Mutating a nanobody against a helix-turn-helix protein

The surface this nanobody covers is a pair of helices and the short turn between them, on a helix-turn-helix protein from Bradyrhizobium. One helix offers a leucine among mostly basic residues, the turn carries a tryptophan, and the other helix presents an acidic patch.

The target sequence is: MRPRKPAYTLRLLARNVRERRLRKSWTQYDLADETGLRQALVSQVEAEKANPTLRSLHRIASALGVQVAELLLPQGTVLARGTKPAARGGGKKSTKKAGSPAKSRPR

The starting nanobody is: QVQLVESGGGLVQPGGSLRLSCAASGFTISDRVMSWVRQAPGEGFEWVSSITPNGNVYDGDSAKGRFTTSRDDAKNTLYLQMSNLQPEDTGVYYCATQGPGSGGGRRASWGQGTQVTVSS

Here is the predicted structure of the unmutated complex.
């Protein structure tokens, strides 16, 4: 396998961040607010123009409910064990959460 | 206060078309990111598309080339035009948004969904 170029990794990051943000119906400002990062940084990440620090990537991943590795790999890449909770994406019990403005924890 | 009501689902044959609507109240849809999300029987939620306040539409893999997302700001209504439907498109379709809620966080708002069934 050939090593990936930095530009390719930045493109994956941008696509992953944008799609996962939009899956939450968040604007870039919403993501910036949730992460404590500046909106300009979020915008630059999604435009493939930022080289964010590892700490910034962790904040983004945490806000999006994913691991940093998921932001740096093609969509659909299966991560090793321990990263496969019974969560979303289907396969597991996906009943019941329809509009359940939940309960156990506020969003 | 915020309410989303999906409609327009039904039973269609493969290759058919449907237009889903999502009537919103309690907020102005052009101020938010609005999304379509679906859930097939026994599966998790799959993102279908989003439209941003500026009117840009982003499609998930399942929507590209077949589904068109739009909104009518005068009616405060989001639409999903689906064409060339296949059995894999069967599921409950929801519209969703985030916005300020009571209590100071971003709250997800979802409608109750509309059933789309594609079978021969």
């Amino acid at each position: 396998m050939r090593p990936r170029k930095p530009a390719y990794t930045l493109r994956l990051l941008a696509r992953n961040v944008r799609e996962r943000r939009l899956r939450k119906s968040w604007t870039q400002y919403d993501l910036a607010d949730e992460t404590g990062l500046r909106q300009a940084l979020v915008s630059q990440v999604e435009a493939e123009k930022a080289n964010p620090t590892l700490r910034s990537l962790h904040r983004i991943a945490s806000a999006l409910g994913v691991q940093v590795a998921e932001l740096l790999l093609p969509q659909g890449t299966v991560l090793a064990r321990g990263t496969k909770p019974a969560a979303r994406g289907g396969g597991k019990k996906s009943t019941k959460k329809a509009g359940s403005p939940a309960k156990s924890r506020p969003r | 206060q915020v309410q989303l009501v999906e409609s327009g689902g039904g039973l269609v044959q493969p290759g058919g078309s449907l237009r889903l609507s999502c009537a919103a109240s309690g907020f102005t849809i052009s101020d938010r990111v609005m999304s379509w999300v679906r859930q097939a029987p026994g599966e998790g939620f799959e993102w279908v598309s989003s439209i941003t306040p500026n009117g840009n539409v982003y499609d998930g893999d399942s929507a590209k080339g077949r589904f068109t997302t739009s909104r009518d700001d005068a009616k405060n209504t989001l639409y999903l035009q689906m064409s060339n439907l296949q059995p894999e498109d069967t599921g409950v379709y929801y519209c969703a948004t985030q916005g300020p809620g009571s209590g100071g966080g971003r709250r997800a708002s979802w409608g109750q969904g509309t059933q789309v069934t594609v079978s021969s």

Numbering runs sequentially along each chain, with no antibody scheme applied. No experiments stand behind the structures or binding outcomes here; all are predictions. Each variant is made from, and compared with, the best design so far, called the incumbent.

We begin with V to N at position 33 and Y to F at position 58. According to the prediction, this variant binds far worse than the starting design. The binder's V33, in the CDR1 loop, rests against target L22, S25, W26 and T27, while its Y58, in CDR2, lies against R18 and L22. The variant cannot be placed reliably, but polar asparagine plausibly suits this partly greasy spot less well than valine.

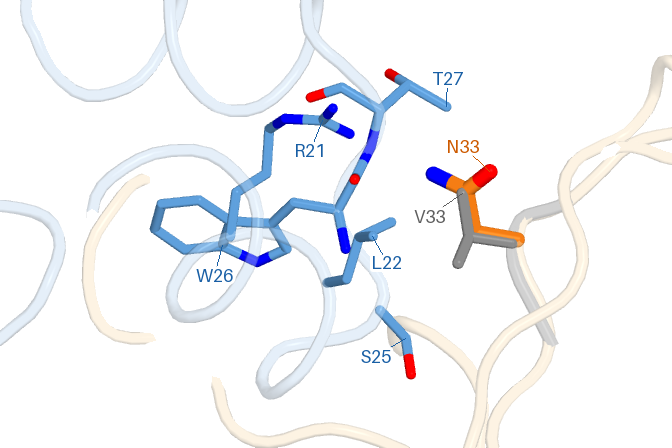
V to N at position 33, overlaid on the earlier pose near target L22, S25, W26 and T27, with the old side chain gray, the new orange and target residues blue. Dashes in these pictures mark polar contacts in a single prediction; the discussion ignores those that don't recur across predictions.

Next come S to R at position 50, Y to F at position 58 and Q to G at position 98. As a result, predicted affinity is lost. The binder's S50, in CDR2, hydrogen bonds to the backbone of target L22, and its Q98, in CDR3, to that of K24. Arginine may be too bulky for the serine's place, though without a dependable pose the blame stays shared.

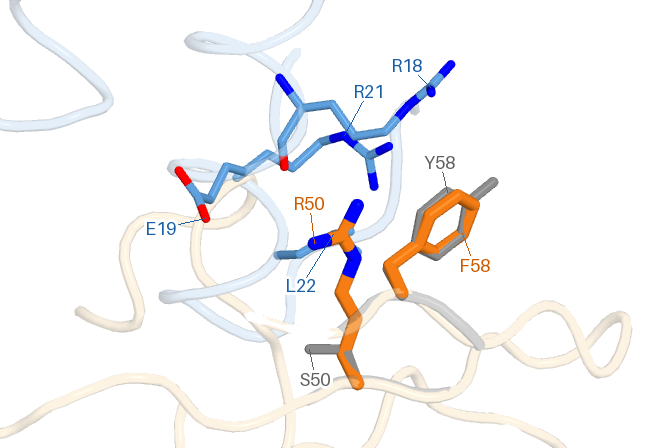
S to R at position 50 and Y to F at position 58, overlaid near target R18, E19, R21 and L22.

If Q to R at position 98 were made alone, binding would probably be compromised. Besides bonding to target K24, the glutamine leans on S25 and W26. No clear pose emerges for arginine, whose positive charge may be unwelcome beside that lysine.

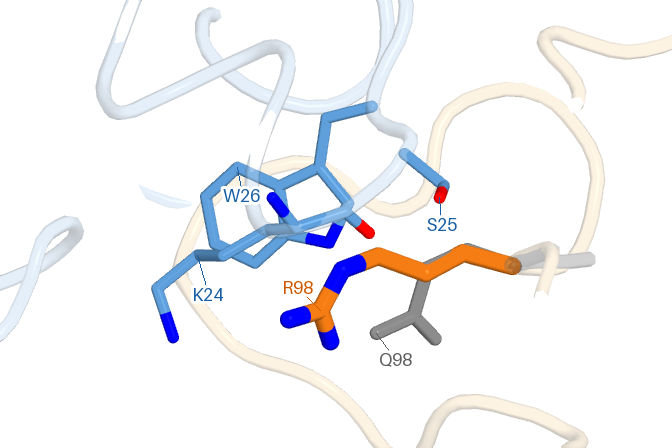
Q to R at position 98, overlaid near target K24, S25 and W26.

Under G to R at position 101 and A to S at position 108, predicted binding is better. Neither CDR3 position held a steady contact before. Now the binder's R101 forms a salt bridge with target D33, while its S108 stays free and its framework W47 slips off target L22 as the pose shifts. The added charge pair is the likely, though not isolated, explanation. This variant becomes the incumbent.

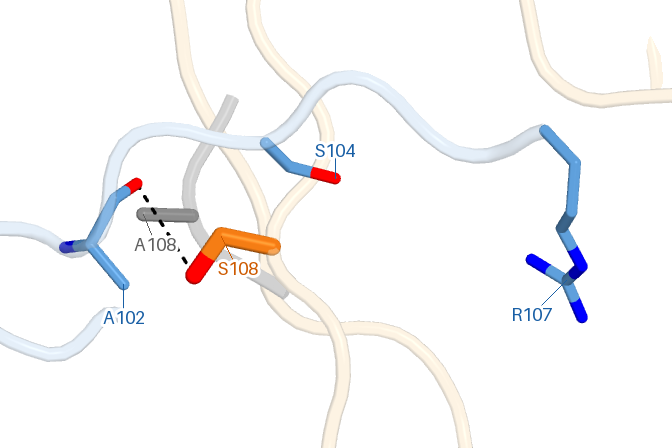
A to S at position 108, with target A102, S104 and R107.

The next variant has Q to G at position 98 and S to A at position 108. According to the prediction, it binds far worse than the incumbent. Glycine removes the side chain resting on target S25 and W26, whereas the serine had no lasting contact to lose. The new complex is too uncertain to read.

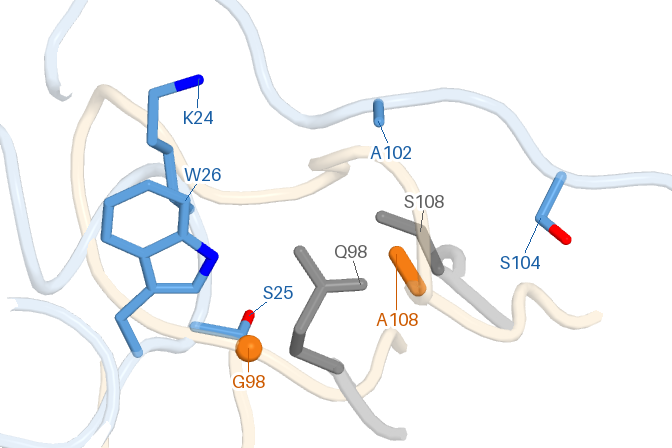
Q to G at position 98 and S to A at position 108, overlaid near target K24, S25, W26, A102 and S104.

As a result of Y to D at position 58 and S to Y at position 108, much of the predicted affinity is lost. There is no trustworthy pose, but a short, charged aspartate seems a poor replacement for a ring covering target R18 and L22. The new tyrosine could also contribute.

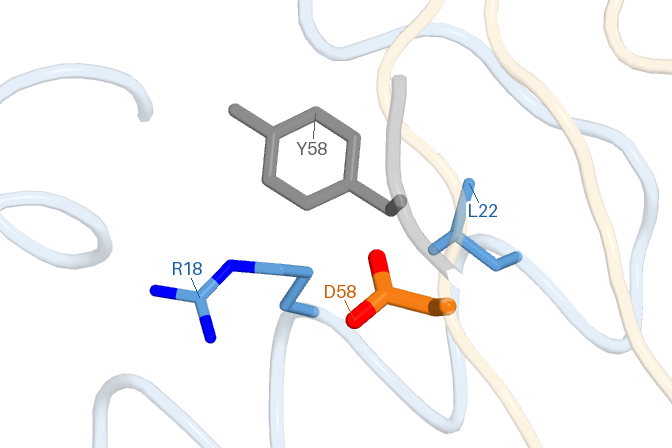
Y to D at position 58, with target R18 and L22.

If Q to G at position 98 were made by itself, binding would probably be severely compromised. Without the glutamine against target S25 and W26, the binder finds no convincing placement. In this incumbent, the glycine alone is enough to do the damage.

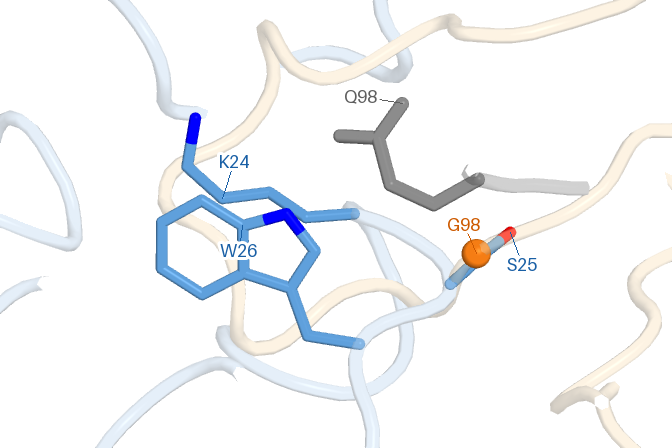
Q to G at position 98, overlaid near target K24, S25 and W26.

Under Q to R at position 98, G to S at position 103 and S to A at position 108, modelled binding is far worse. Of the replaced CDR3 residues, only the glutamine steadily touches the target, at S25 and W26. The new contacts are uncertain, but arginine's earlier showing makes it a suspect.

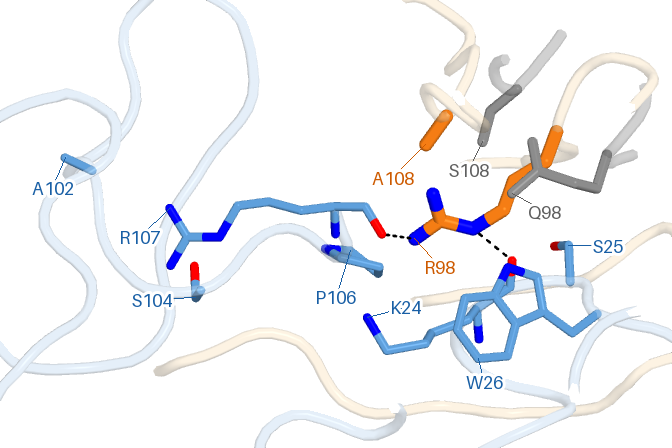
Q to R at position 98 and S to A at position 108, with target residues including K24, S25, W26 and S104.

According to the prediction, the variant with P to E at position 53 binds better than the incumbent. The CDR2 proline only grazes target T27, while glutamate settles against it in a shifted pose. Longer reach or a freer backbone may be what helps, since no salt bridge appears. The mutation is carried forward.

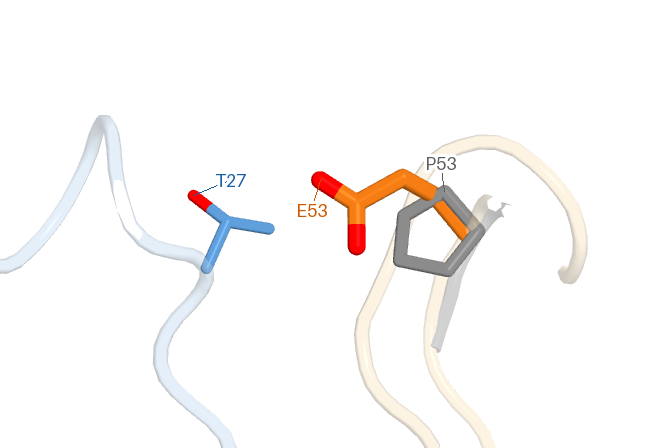
P to E at position 53 beside target T27, with the old binder overlaid on the new pose.

As a result of T to S at position 97 and S to T at position 108, computed affinity is lost. Binder position 97 brushes target S25 either way, and the new T108 hydrogen bonds to the backbone of target K24. But as the binder moves, its Q98 leaves target W26 and its R106 trades a salt bridge with target E34 for a backbone hydrogen bond. Those losses may outweigh the gains.

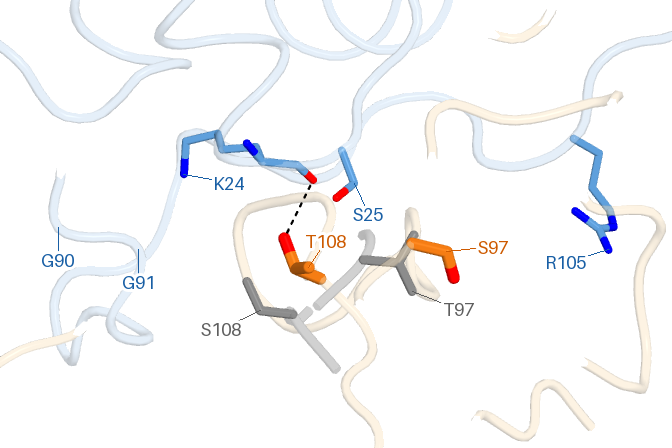
T to S at position 97 and S to T at position 108, with target K24, S25 and R105.

If I to F at position 29 and Q to G at position 98 were made together, binding would probably be improved. The pose shifts, and the binder's G98 bonds backbone to backbone with target S25, replacing the glutamine's packing. Its position 29, in CDR1, has no steady contact before or after. The same glycine was very costly earlier, so F29, the inherited E53 or both may let the binder accommodate it, though the contacts do not show how. Both mutations are kept.

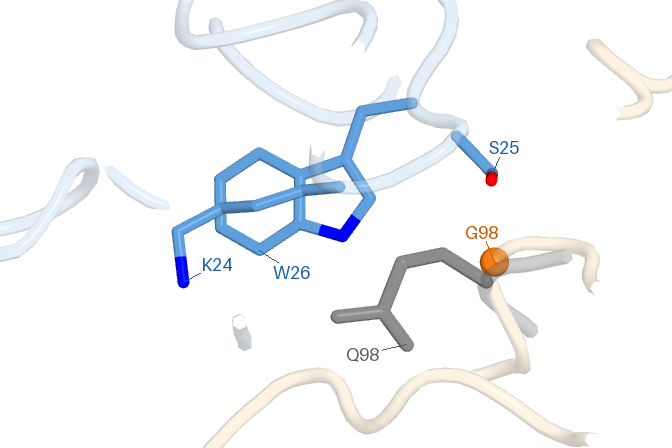
Q to G at position 98 near target K24, S25 and W26, with the old binder overlaid on the new pose.

Under R to W at position 106, predicted binding is far worse. This CDR3 arginine lies against target W26 and D30 and forms salt bridges with D30 and D33. Tryptophan offers a broad surface but no charge, which may be why the variant has no well-defined pose.

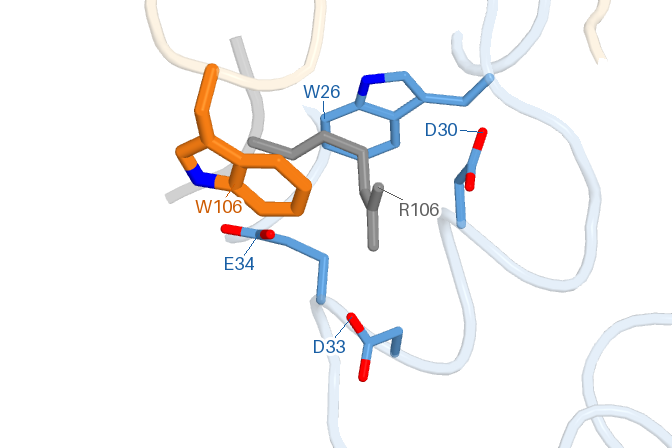
R to W at position 106, overlaid near target W26, D30, D33 and E34.

According to the prediction, the variant with R to H at position 106 binds far worse than the incumbent. Its placement is unresolved too. Histidine is shorter than arginine and mostly neutral, so it probably cannot sustain the bridges to target D30 and D33.

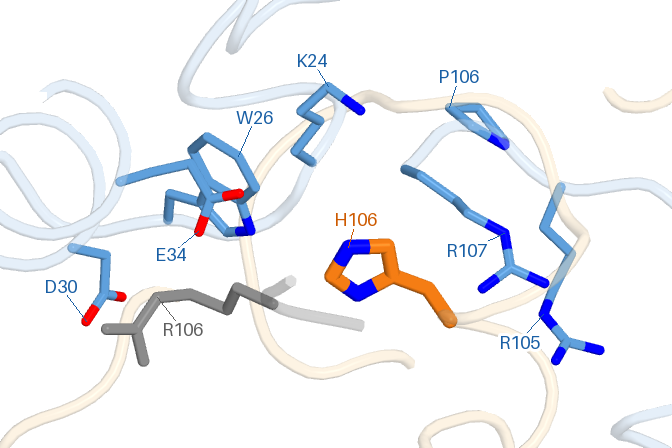
R to H at position 106, overlaid near target K24, W26, D30 and E34.

Now take D to S at position 31, Y to R at position 58 and R to Y at position 107. As a result, predicted affinity drops sharply. The binder's D31 and R107 only skim the target, while its Y58 covers target R18 and L22. Arginine there would put like charges together, a plausible cause with no reliable structure to confirm it.

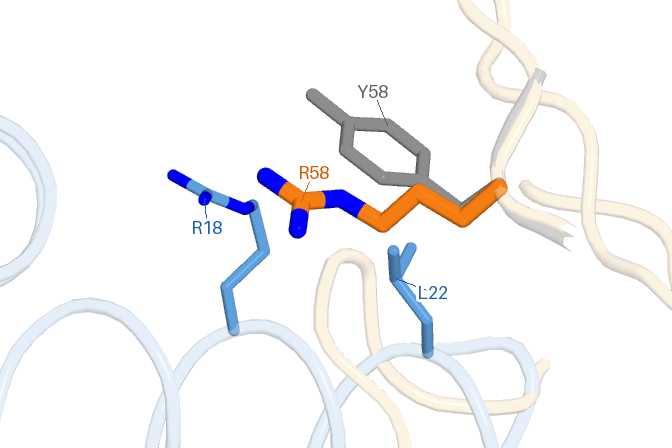
Y to R at position 58, overlaid near target R18 and L22.

If D to K at position 31, A to H at position 96 and G to K at position 104 were made, binding would probably be improved. Where alanine hardly reached target S25, the histidine at the base of CDR3 hydrogen bonds to it and presses against K24. The binder's G98 switches its backbone bond from target S25 to W26. Neither new lysine makes a firm contact, so histidine looks the likeliest contributor, although it is not tested alone. All three pass into the incumbent.

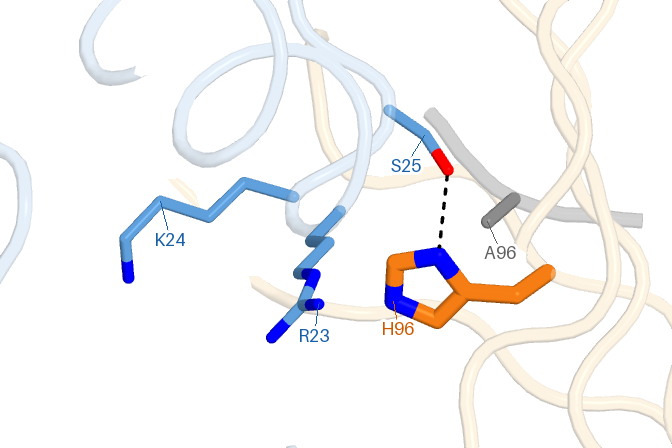
A to H at position 96, with target R23, K24 and S25.

Under R to H at position 32, modelled binding is better. This CDR1 position gives up a salt bridge with target D30 and now only brushes T27 and D30. In the adjusted pose, the binder's W47 leaves target E19, but its G98 and G99 both bond to the backbone of target S25. A closer fit along the turn may repay the lost bridge, and the histidine stays.

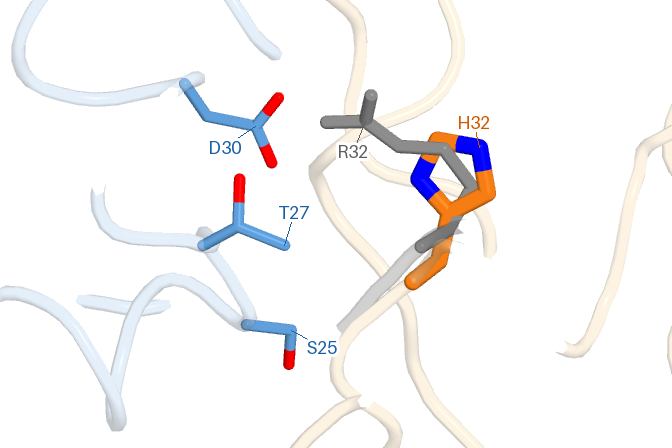
R to H at position 32, with target S25, T27 and D30.

According to the prediction, the variant with V to I at position 33 and T to S at position 52 binds worse than the incumbent. Isoleucine still meets the turn but loses target L22, and serine drops the threonine's faint touch on that leucine. Hydrogen bonds from binder S35 to target L22 and binder G98 to target S25 also vanish, although binder R106 gains packing against D33. The larger isoleucine may nudge a snug interface out of register.

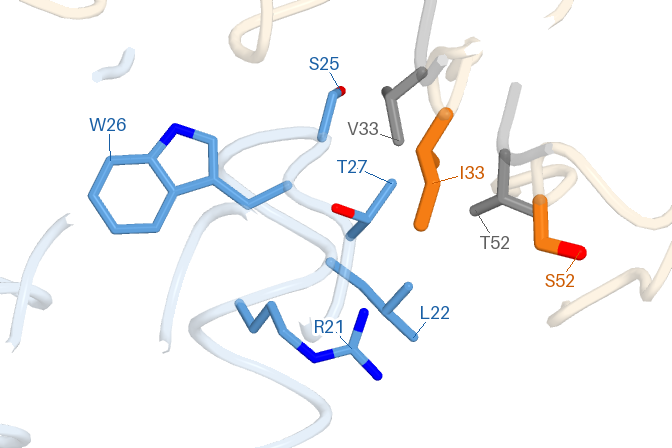
V to I at position 33 and T to S at position 52, with target L22, S25, W26 and T27.

As a result of K to R at position 31 and Y to F at position 58, predicted affinity is neither appreciably gained nor lost. Arginine grazes target T27 as lysine did, and phenylalanine covers target R18 and L22 as tyrosine did. The hydroxyl seems dispensable here, hinting that the earlier variants with this phenylalanine suffered from their other mutations. The incumbent stands.

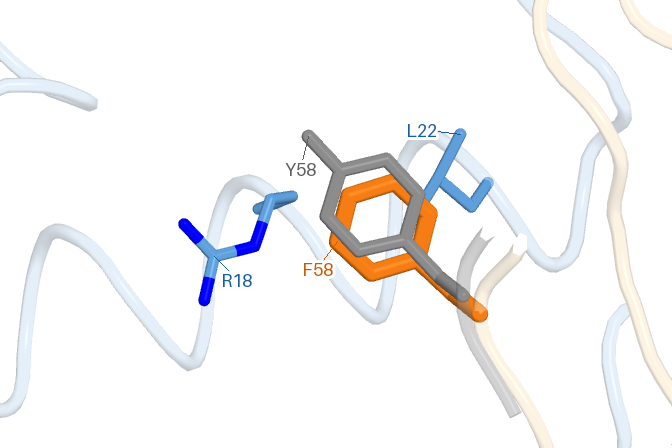
Y to F at position 58, with target R18 and L22.

The best design overall carries F29, K31, H32, E53, H96, G98, R101, K104 and S108. It is predicted to bind far better than the start, with a confidently modelled interface.

Its sequence is: QVQLVESGGGLVQPGGSLRLSCAASGFTFSKHVMSWVRQAPGEGFEWVSSITENGNVYDGDSAKGRFTTSRDDAKNTLYLQMSNLQPEDTGVYYCHTGGPRSGKGRRSSWGQGTQVTVSS

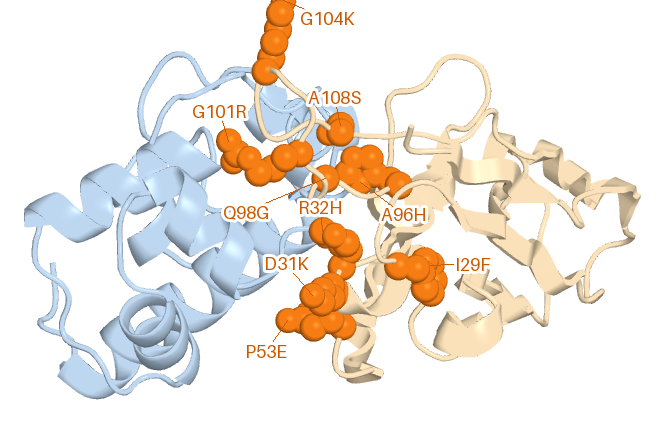
The whole final complex, with the target pale blue, the binder pale orange and side chains that differ from the start as orange spheres.

Around the target's L22 helix, the predictions favor a compact valine at binder position 33, an aromatic ring at 58, and the small serines at 35 and 50 that bond to the target backbone, with binder W47 resting on R23. Along the turn, they favor histidine at binder position 96, glutamate at 53, and glycines at 98 and 99 making backbone hydrogen bonds. At the target's acidic D30, D33 and E34, they favor long, positive arginines at binder positions 101 and 106.

They argue against tryptophan or histidine at binder position 106 and arginine at 98. Less directly, they discourage a charge at 58, a polar or larger residue at 33, and bulk at 50. Glycine at 98 is favored only in the company of F29 and E53, so those residues are best kept together.